Engineer: A valine at the start of a helix stands out on our target, a bacterial STAS/SEC14 domain-containing protein, because the nanobody's CDR2 gathers around it.

The target is: MEPVRFEKHKGRDILIVDVASGKDQAEGIAILERGEQVIKAQAPKSVLLVTNVGELRYDVNGVEAMKNYSNAITPYVRASTVLGVGGIKRVILRTITRLTGRNIMPFDDMERAKDWLAAQP

The starting nanobody is: QVQLQESGGGLVQPGGSLRLSCTASESISNLFRVGWYRQISGKERELVARIIIELDLTDYSDSVKGRFTITRDNTKNTVYLQMNSLKRGDTAVYYCNANDVTPYSSKDIWGQGTQVTVSS

Here is the predicted structure of the unmutated complex.
């Protein structure tokens, strides 16, 4: 399954950026960068987004990659969710959302994230 | 605009120690990341050490691991680079860099640099 893909869900197109499908940190960061490029090709404020950061490693490179991604995609995103933000990663998420001003909703489950996105105006 | 001022550079013998300071014009608690870079004469600027301020999360280039330590003091709006076991190859201009992130914007800010010379 492609790590960066659109899925139709309840009549809405949802973009999935599945960093957790990467075999290591470098591949995970490359998936984020690929997702960024796909999102930047979309119309402003149009993207319904799931980002799954599952096994992205908690280190400076990983935190920087998440910050760069979040910041760069903001003009294109209508609504955003994140998976895999347990434990210490919640602190990272809070830091990134505070600094970038983005509203990113955490979920434990892909289907619940997609349901929430499909319900957005 | 946040401005950065480096200090603490100078001349030191091999094996010696030096502490660099990077003082911000505003609170460093609002910065995402502060780092030290250096430019060895004839080379491109290279990373030395970084700290994600709110997380106190650090990393180092391989060439300085175990010898250099990056720390911060929020009450003084200052990030330090403690440099121990200095080698002639550490001679460079050291620059402080900060990443200042606001909604819809991310900006890298550079200091003017401070010279460190390791020579006998």
């Amino acid at each position: 399954m492609e790590p960066v893909r659109f899925e139709k869900h309840k009549g809405r197109d949802i973009l999935i950026v599945d960093v957790a499908s990467g075999k290591d940190q470098a591949e995970g960061i490359a998936i984020l960068e690929r997702g960024e490029q796909v999102i930047k090709a979309q119309a402003p404020k149009s993207v319904l987004l799931v980002t799954n950061v599952g096994e992205l490693r908690y280190d400076v490179n990983g935190v920087e990659a998440m910050k760069n991604y979040s910041n760069a995609i903001t003009p294109y995103v209508r609504a955003s969710t994140v998976l895999g933000v347990g434990g210490i990663k919640r602190v990272i998420l809070r830091t990134i959302t505070r600094l970038t001003g983005r509203n990113i909703m955490p979920f434990d489950d892909m289907e619940r994230a997609k349901d929430w996105l499909a319900a957005q105006p | 605009q946040v401005q950065l001022q480096e200090s603490g550079g100078g001349l030191v013998q091999p094996g010696g120690s030096l502490r660099l300071s990077c003082t911000a014009s505003e609170s460093i608690s609002n910065l995402f990341r502060v780092g030290w870079y250096r430019q060895i004469s004839g080379k491109e600027r290279e990373l030395v050490a970084r700290i994600i301020i709110e997380l106190d999360l650090t990393d180092y280039s391989d060439s300085v691991k175990g010898r250099f330590t990056i720390t911060r003091d929020n009450t003084k709006n200052t990030v330090y680079l403690q440099m121990n076991s200095l080698k002639r190859g550490d001679t460079a201009v050291y620059y402080c860099n900060a990443n200042d992130v606001t909604p819809y914007s991310s900006k890298d800010i550079w200091g003017q640099g401070t010279q460190v010379t390791v020579s006998s």

Numbering runs sequentially along each chain, with no antibody scheme. How do they meet?

Analyst: All structures and effects on binding here are computed, not measured. That valine is the target's V60. Beside it, the binder's F32 and L55 cover a hydrophobic patch including target V63, I92 and L99. Target E64 and R98 form salt bridges with the binder, and CDR3 lies over target K67 and T100.

Engineer: The first round changes the binder's E to D at position 54 and D to G at position 56. What happens?

Analyst: Predicted binding is stronger, and both mutations enter the running best. The shorter D54 keeps the salt bridge to target R98 and adds a hydrogen bond to T95, while binder S29 gains a backbone hydrogen bond to R98. Position 56 has no steady contact either way, though glycine may ease the CDR2 turn.

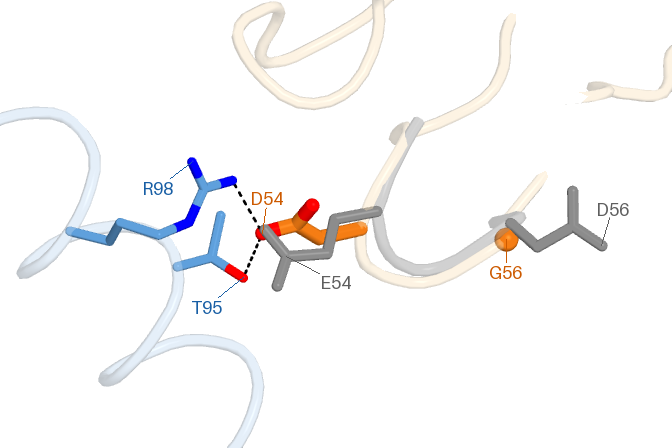
E to D at 54 and D to G at 56 near target T95 and R98, with old side chains gray, new ones orange and target residues blue. Only one of the repeated predictions is pictured each time, with dashes for its possible hydrogen bonds; the text follows the consensus of the predictions, so the two can differ.

Engineer: What about I to L at position 52 with L to V at position 57?

Analyst: Predicted binding is much weaker. Binder L57 spans target Y58, D59 and V60, whereas valine reaches only D59. Leucine at 52 adds contact with target V63, but hydrogen bonds to R98 and K67 disappear elsewhere. The lost reach at 57 plausibly contributes.

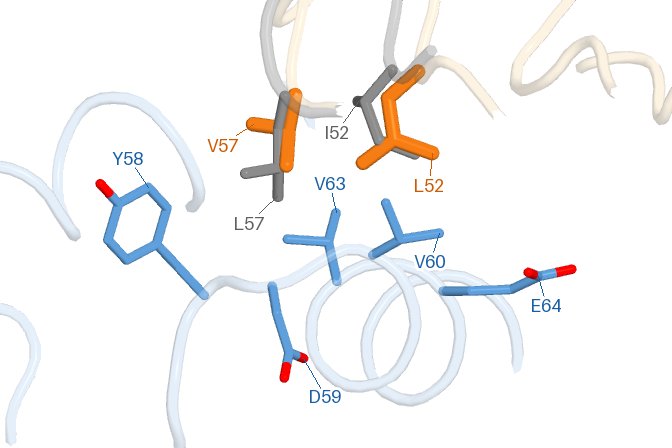
I to L at 52 and L to V at 57, near target Y58, D59, V60 and V63.

Engineer: Next come I to F at position 52, N to D at position 99 and P to A at position 103.

Analyst: By the model, this is far less likely to bind, and no reliable complex emerges. The original residues touch target V60, K67 and T100, respectively. Aspartate might suit the lysine, but a ring could crowd V60, and alanine loosens CDR3. Their effects can't be separated.

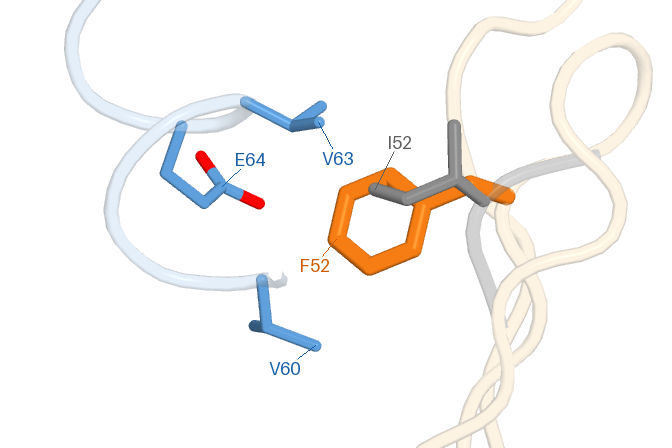
I to F at 52, near target V60, V63 and E64.

Engineer: And D back to E at position 54, Y to N at position 104 and S to Q at position 106?

Analyst: Predicted binding weakens. Glutamate still bonds to target T95 and R98 but no longer rests against T95. Asparagine gives up the tyrosine's packing on target T74 and P75, and glutamine only grazes N68 and N71, where serine hydrogen-bonds to K67. The cost may be spread across both loops.

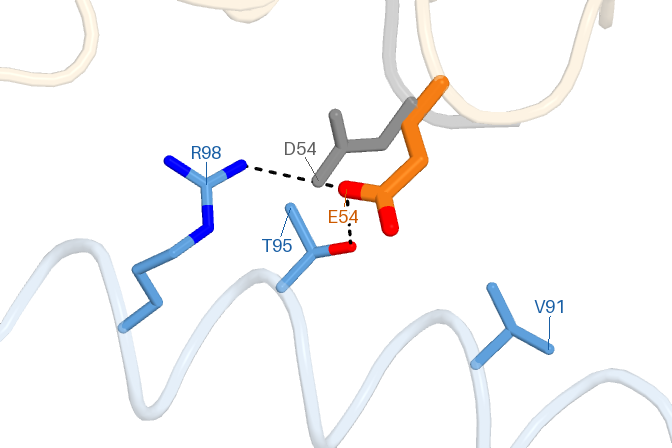
D to E at 54, near target V91, T95 and R98.

Engineer: How do S to D at position 29 and R to F at position 50 fare?

Analyst: The model finds this far less likely to bind and cannot place it with confidence. Binder R50 lies against target V60 and hydrogen-bonds to N61, a bond phenylalanine's side chain cannot make. That seems the likelier culprit, since S29's link to target R98 runs through backbone.

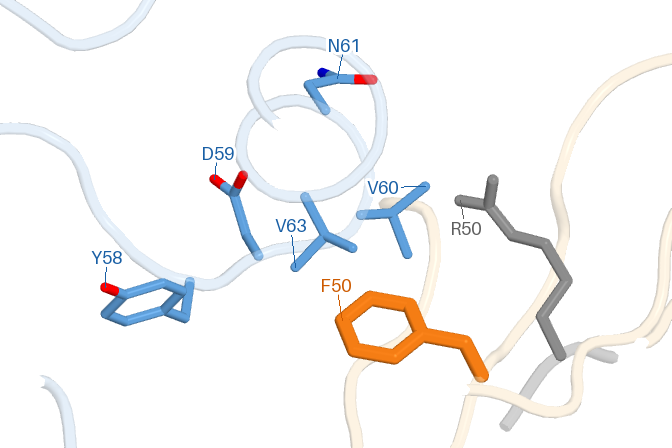
R to F at 50, near target D59, V60 and N61.

Engineer: In CDR3, take V to L at position 101, T to P at position 102 and S to I at position 105.

Analyst: Predicted binding is far weaker. Leucine keeps valine's contacts with target K67 and L99, but the backbone hydrogen bond from 102 to target N71 goes, and isoleucine finds no steady partner. Binder P103 and S106 also lose contacts, suggesting that proline, rigid and lacking an amide hydrogen, reshapes the loop.

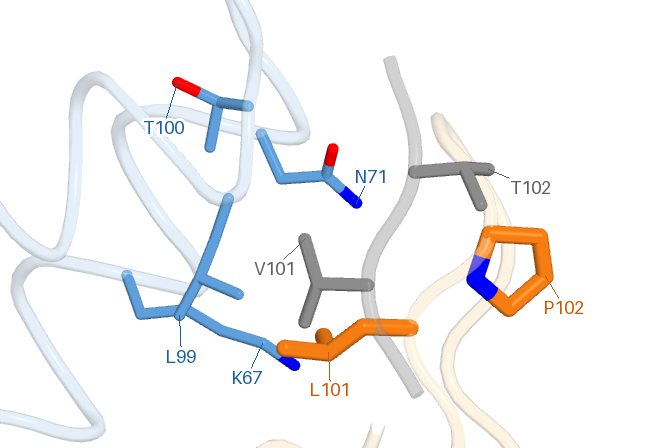
V to L at 101 and T to P at 102, near target K67, N71, L99 and T100.

Engineer: What of S to E at position 29 and L to M at position 55?

Analyst: It is less likely to bind, by the model. The backbone bond from 29 to target R98 survives. Methionine keeps target V63 and I92 but trades V91 for Y58, so a flexible, unbranched chain may fit this patch less well.

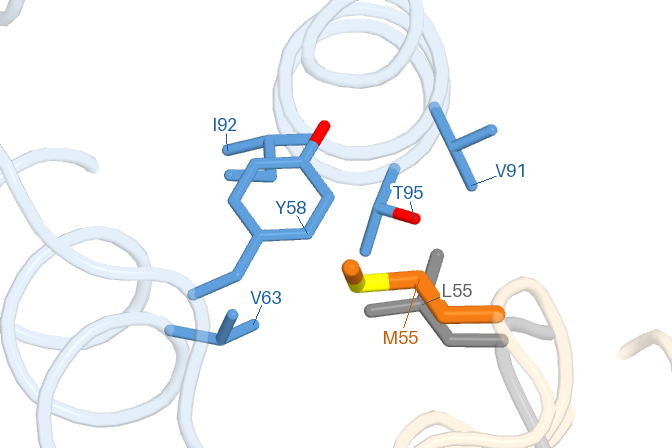
L to M at 55, near target Y58, V63, V91 and I92.

Engineer: Now R to I at position 33, D to Y at position 59 and P to G at position 103.

Analyst: Predicted binding is much weaker, with no dependable pose. Isoleucine cannot replace the salt bridge from binder R33 to target E64. Tyrosine also adds bulk beside target V60, and glycine removes the ring that rests on T100. Any of these could matter.

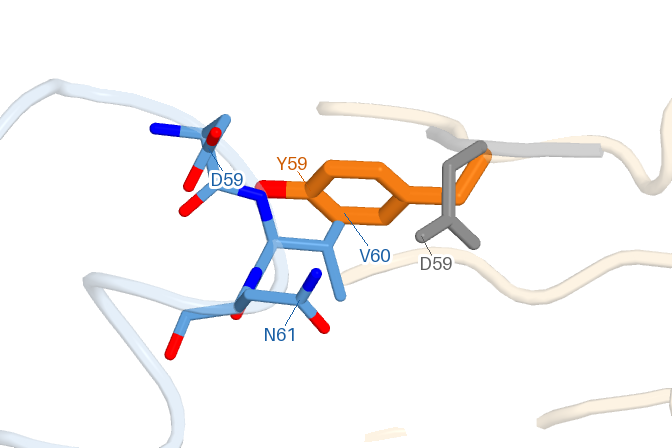
D to Y at 59, laid onto the earlier design's pose, near target D59, V60 and N61.

Engineer: Then N to W at position 30, T to M at position 58 and D to W at position 59?

Analyst: This is much less likely to bind, by the model, and its placement is uncertain. Binder N30 only brushes target R98 and L99, while binder T58 brushes V60 and binder D59 sits against it. There may be no room for these larger side chains.

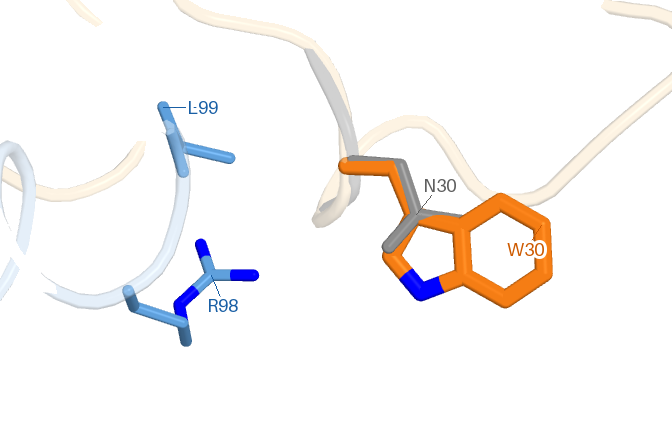
N to W at 30, laid onto the earlier design's pose, near target R98 and L99.

Engineer: What follows from D to L at position 59 and Y to L at position 104?

Analyst: Far weaker predicted binding. Leucine at 59 still meets target V60, and leucine at 104 keeps T74 but loses P75. Binder R50 drops its hydrogen bond to target N61 and pairs with E64, while L55 leaves target I92. Perhaps the binder's aspartate helps position R50.

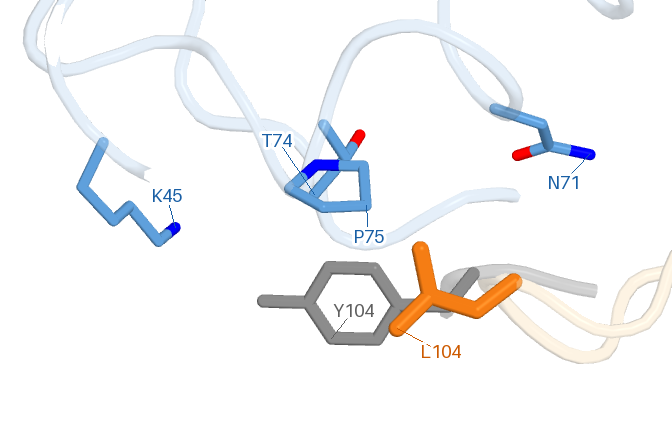
Y to L at 104, near target N71, T74 and P75.

Engineer: Consider F to Y at position 32 and I to W at position 52.

Analyst: Predicted binding comes out weaker. Both new rings hydrogen-bond to target E64, but position 32 loses target V63 and T95, and hydrogen bonds to N61 and T95 vanish elsewhere. Binder R33 also sits close to the like-charged target K67. The new bonds apparently fail to repay the disturbance.

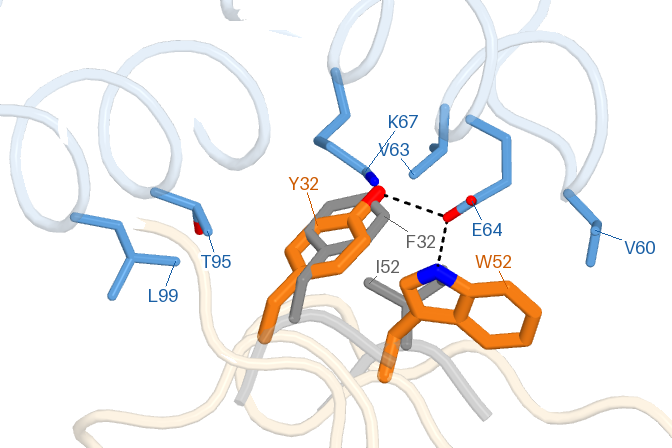
F to Y at 32 and I to W at 52, near target V60, V63, E64 and L99.

Engineer: How about L to Y at position 55, P to Q at position 103 and Y to A at position 104?

Analyst: By the model, it is much less likely to bind. Tyrosine retains leucine's partners, target V63, V91 and I92. Positions 103 and 104, however, lose target T100, T74 and P75 and merely skim N71, so the damage may lie in CDR3.

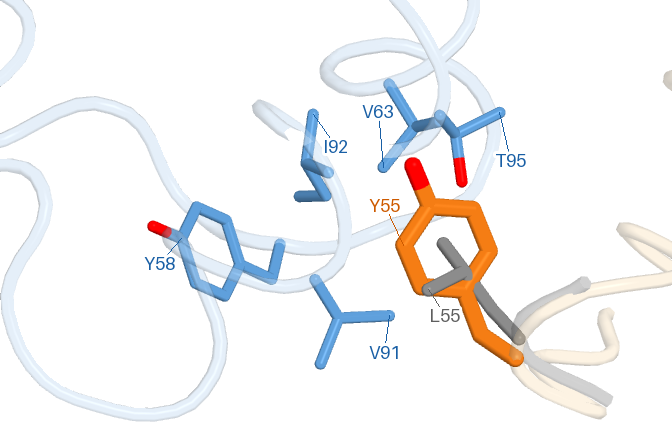
L to Y at 55, near target V63, V91 and I92.

Engineer: And L to N at position 55 with S to P at position 105?

Analyst: Predicted binding is a great deal weaker. Asparagine hydrogen-bonds to target Y58 but abandons V63 and I92, as might be expected of a polar group on a greasy patch. Proline makes no steady contact, and neighbouring binder residues lose their packing on target K67, T100 and T74.

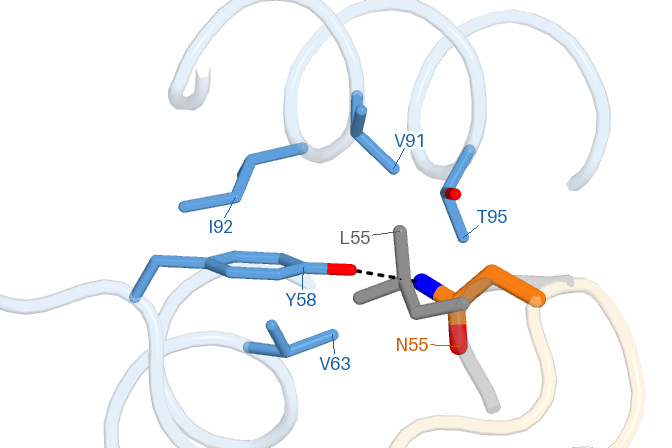
L to N at 55, near target Y58, V63, V91 and I92.

Engineer: Next, I to M at position 52 and L to Y at position 57.

Analyst: The model rates this far less likely to bind and offers no trustworthy arrangement. Both original side chains nestle against target V60, with binder L57 also covering target Y58 and D59. Longer replacements may overfill that space.

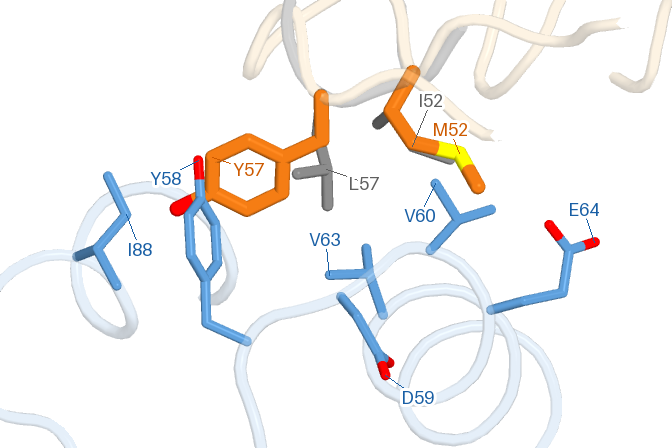
I to M at 52 and L to Y at 57, laid onto the earlier design's pose, near target Y58, D59 and V60.

Engineer: What about S to T at position 29, Y to V at position 104 and S to N at position 105?

Analyst: Predicted binding is much weaker. Threonine preserves the backbone bond to target R98, but neither CDR3 replacement holds a steady contact, and binder P103 leaves target T100. Valine's branching may restrict the loop unfavorably.

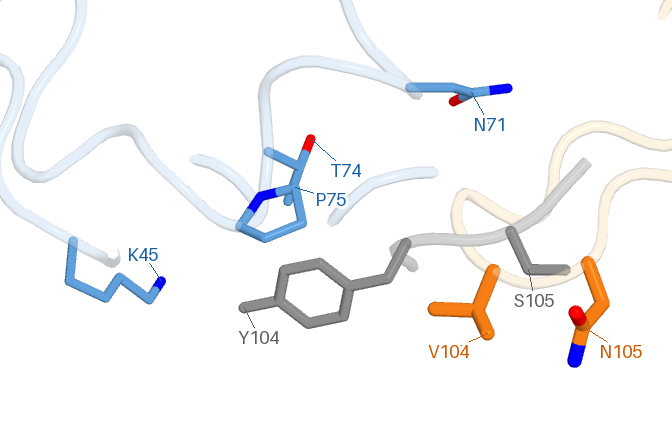
Y to V at 104 and S to N at 105, near target N71, T74 and P75.

Engineer: And D to K at position 100 with Y to G at position 104?

Analyst: Predicted binding is stronger, and the running best takes both mutations. The contacts don't explain it: position 100 has no steady partner before or after, and glycine exchanges packing on target T74 and P75 for a glancing touch on N71. Glycine may allow a backbone shape that asparagine, leucine, alanine and valine disfavor, or the charge reversal may help.

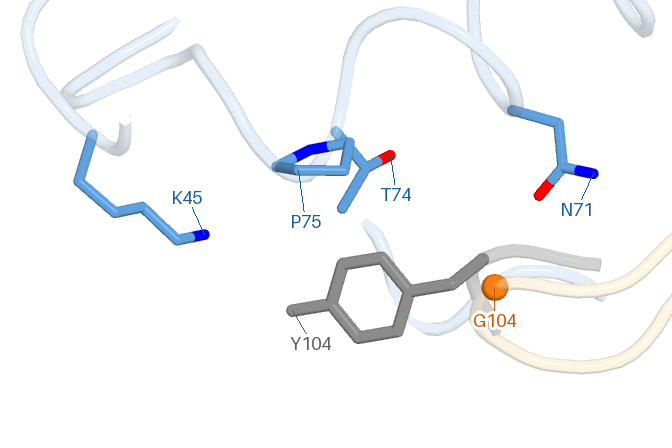
Y to G at 104, near target N71, T74 and P75.

Engineer: Take L to V at position 55, S to Q at position 106 and K to R at position 107.

Analyst: This is more likely to bind, by the model, and all three mutations are kept. Valine gives up target Y58 and V63 but stays on V91 and I92. Glutamine hydrogen-bonds to target N68 as well as K67, while position 107 still lacks a steady contact. Glutamine made neither bond in the fourth round, so its value probably depends on the surrounding loop.

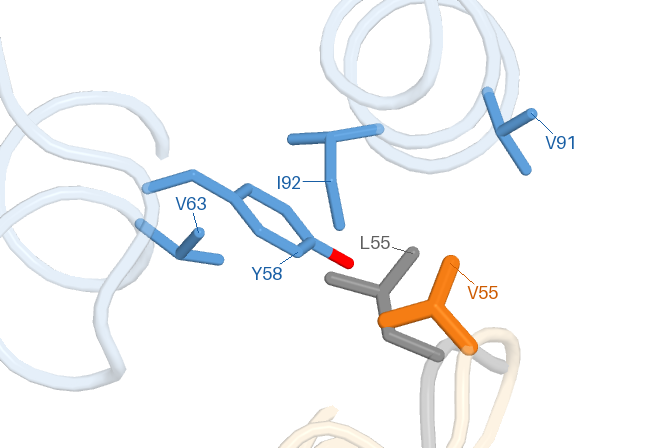
L to V at 55, near target Y58, V63, V91 and I92.

Engineer: Which design is best overall?

Analyst: That last one, with a confidently modelled interface and predicted binding far stronger than at the start. It carries D54, V55, G56, K100, G104, Q106 and R107.

Its sequence is: QVQLQESGGGLVQPGGSLRLSCTASESISNLFRVGWYRQISGKERELVARIIIDVGLTDYSDSVKGRFTITRDNTKNTVYLQMNSLKRGDTAVYYCNANKVTPGSQRDIWGQGTQVTVSS

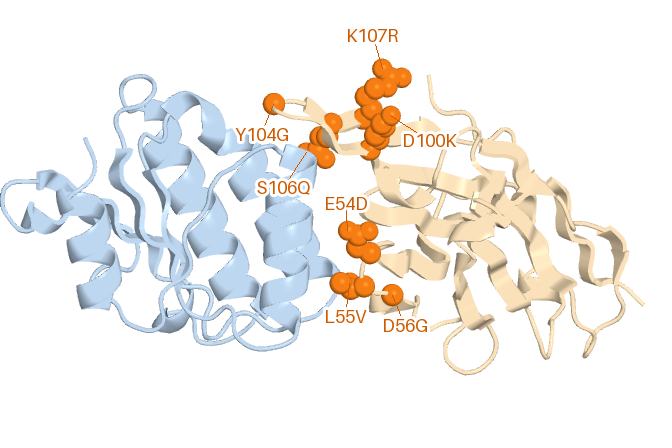
The whole final complex, with the target pale blue, the binder pale orange and side chains that differ from the start as orange spheres.

Engineer: So what does this target want from a binder?

Analyst: The predictions favor a hydrophobic center with modestly sized side chains: binder I52 and L57 around target V60, a branched aliphatic residue at 55 on V91 and I92, and F32 across V63 and L99. Around it they favor matched polar partners, with binder R33 on target E64, R50 on N61, the short acid D54 on T95 and R98, and amides at 99 and 106 on K67. In CDR3, binder V101 and P103 cover target L99 and T100, while the backbone at G104 and S105 hydrogen-bonds to N71.

Mutations always come in groups here, so the warnings are inferences. The predictions argue against extra bulk around target V60, replacing binder R33, R50 or D59 with hydrophobic residues, a polar residue at 55, removing P103, and new prolines at 102 or 105.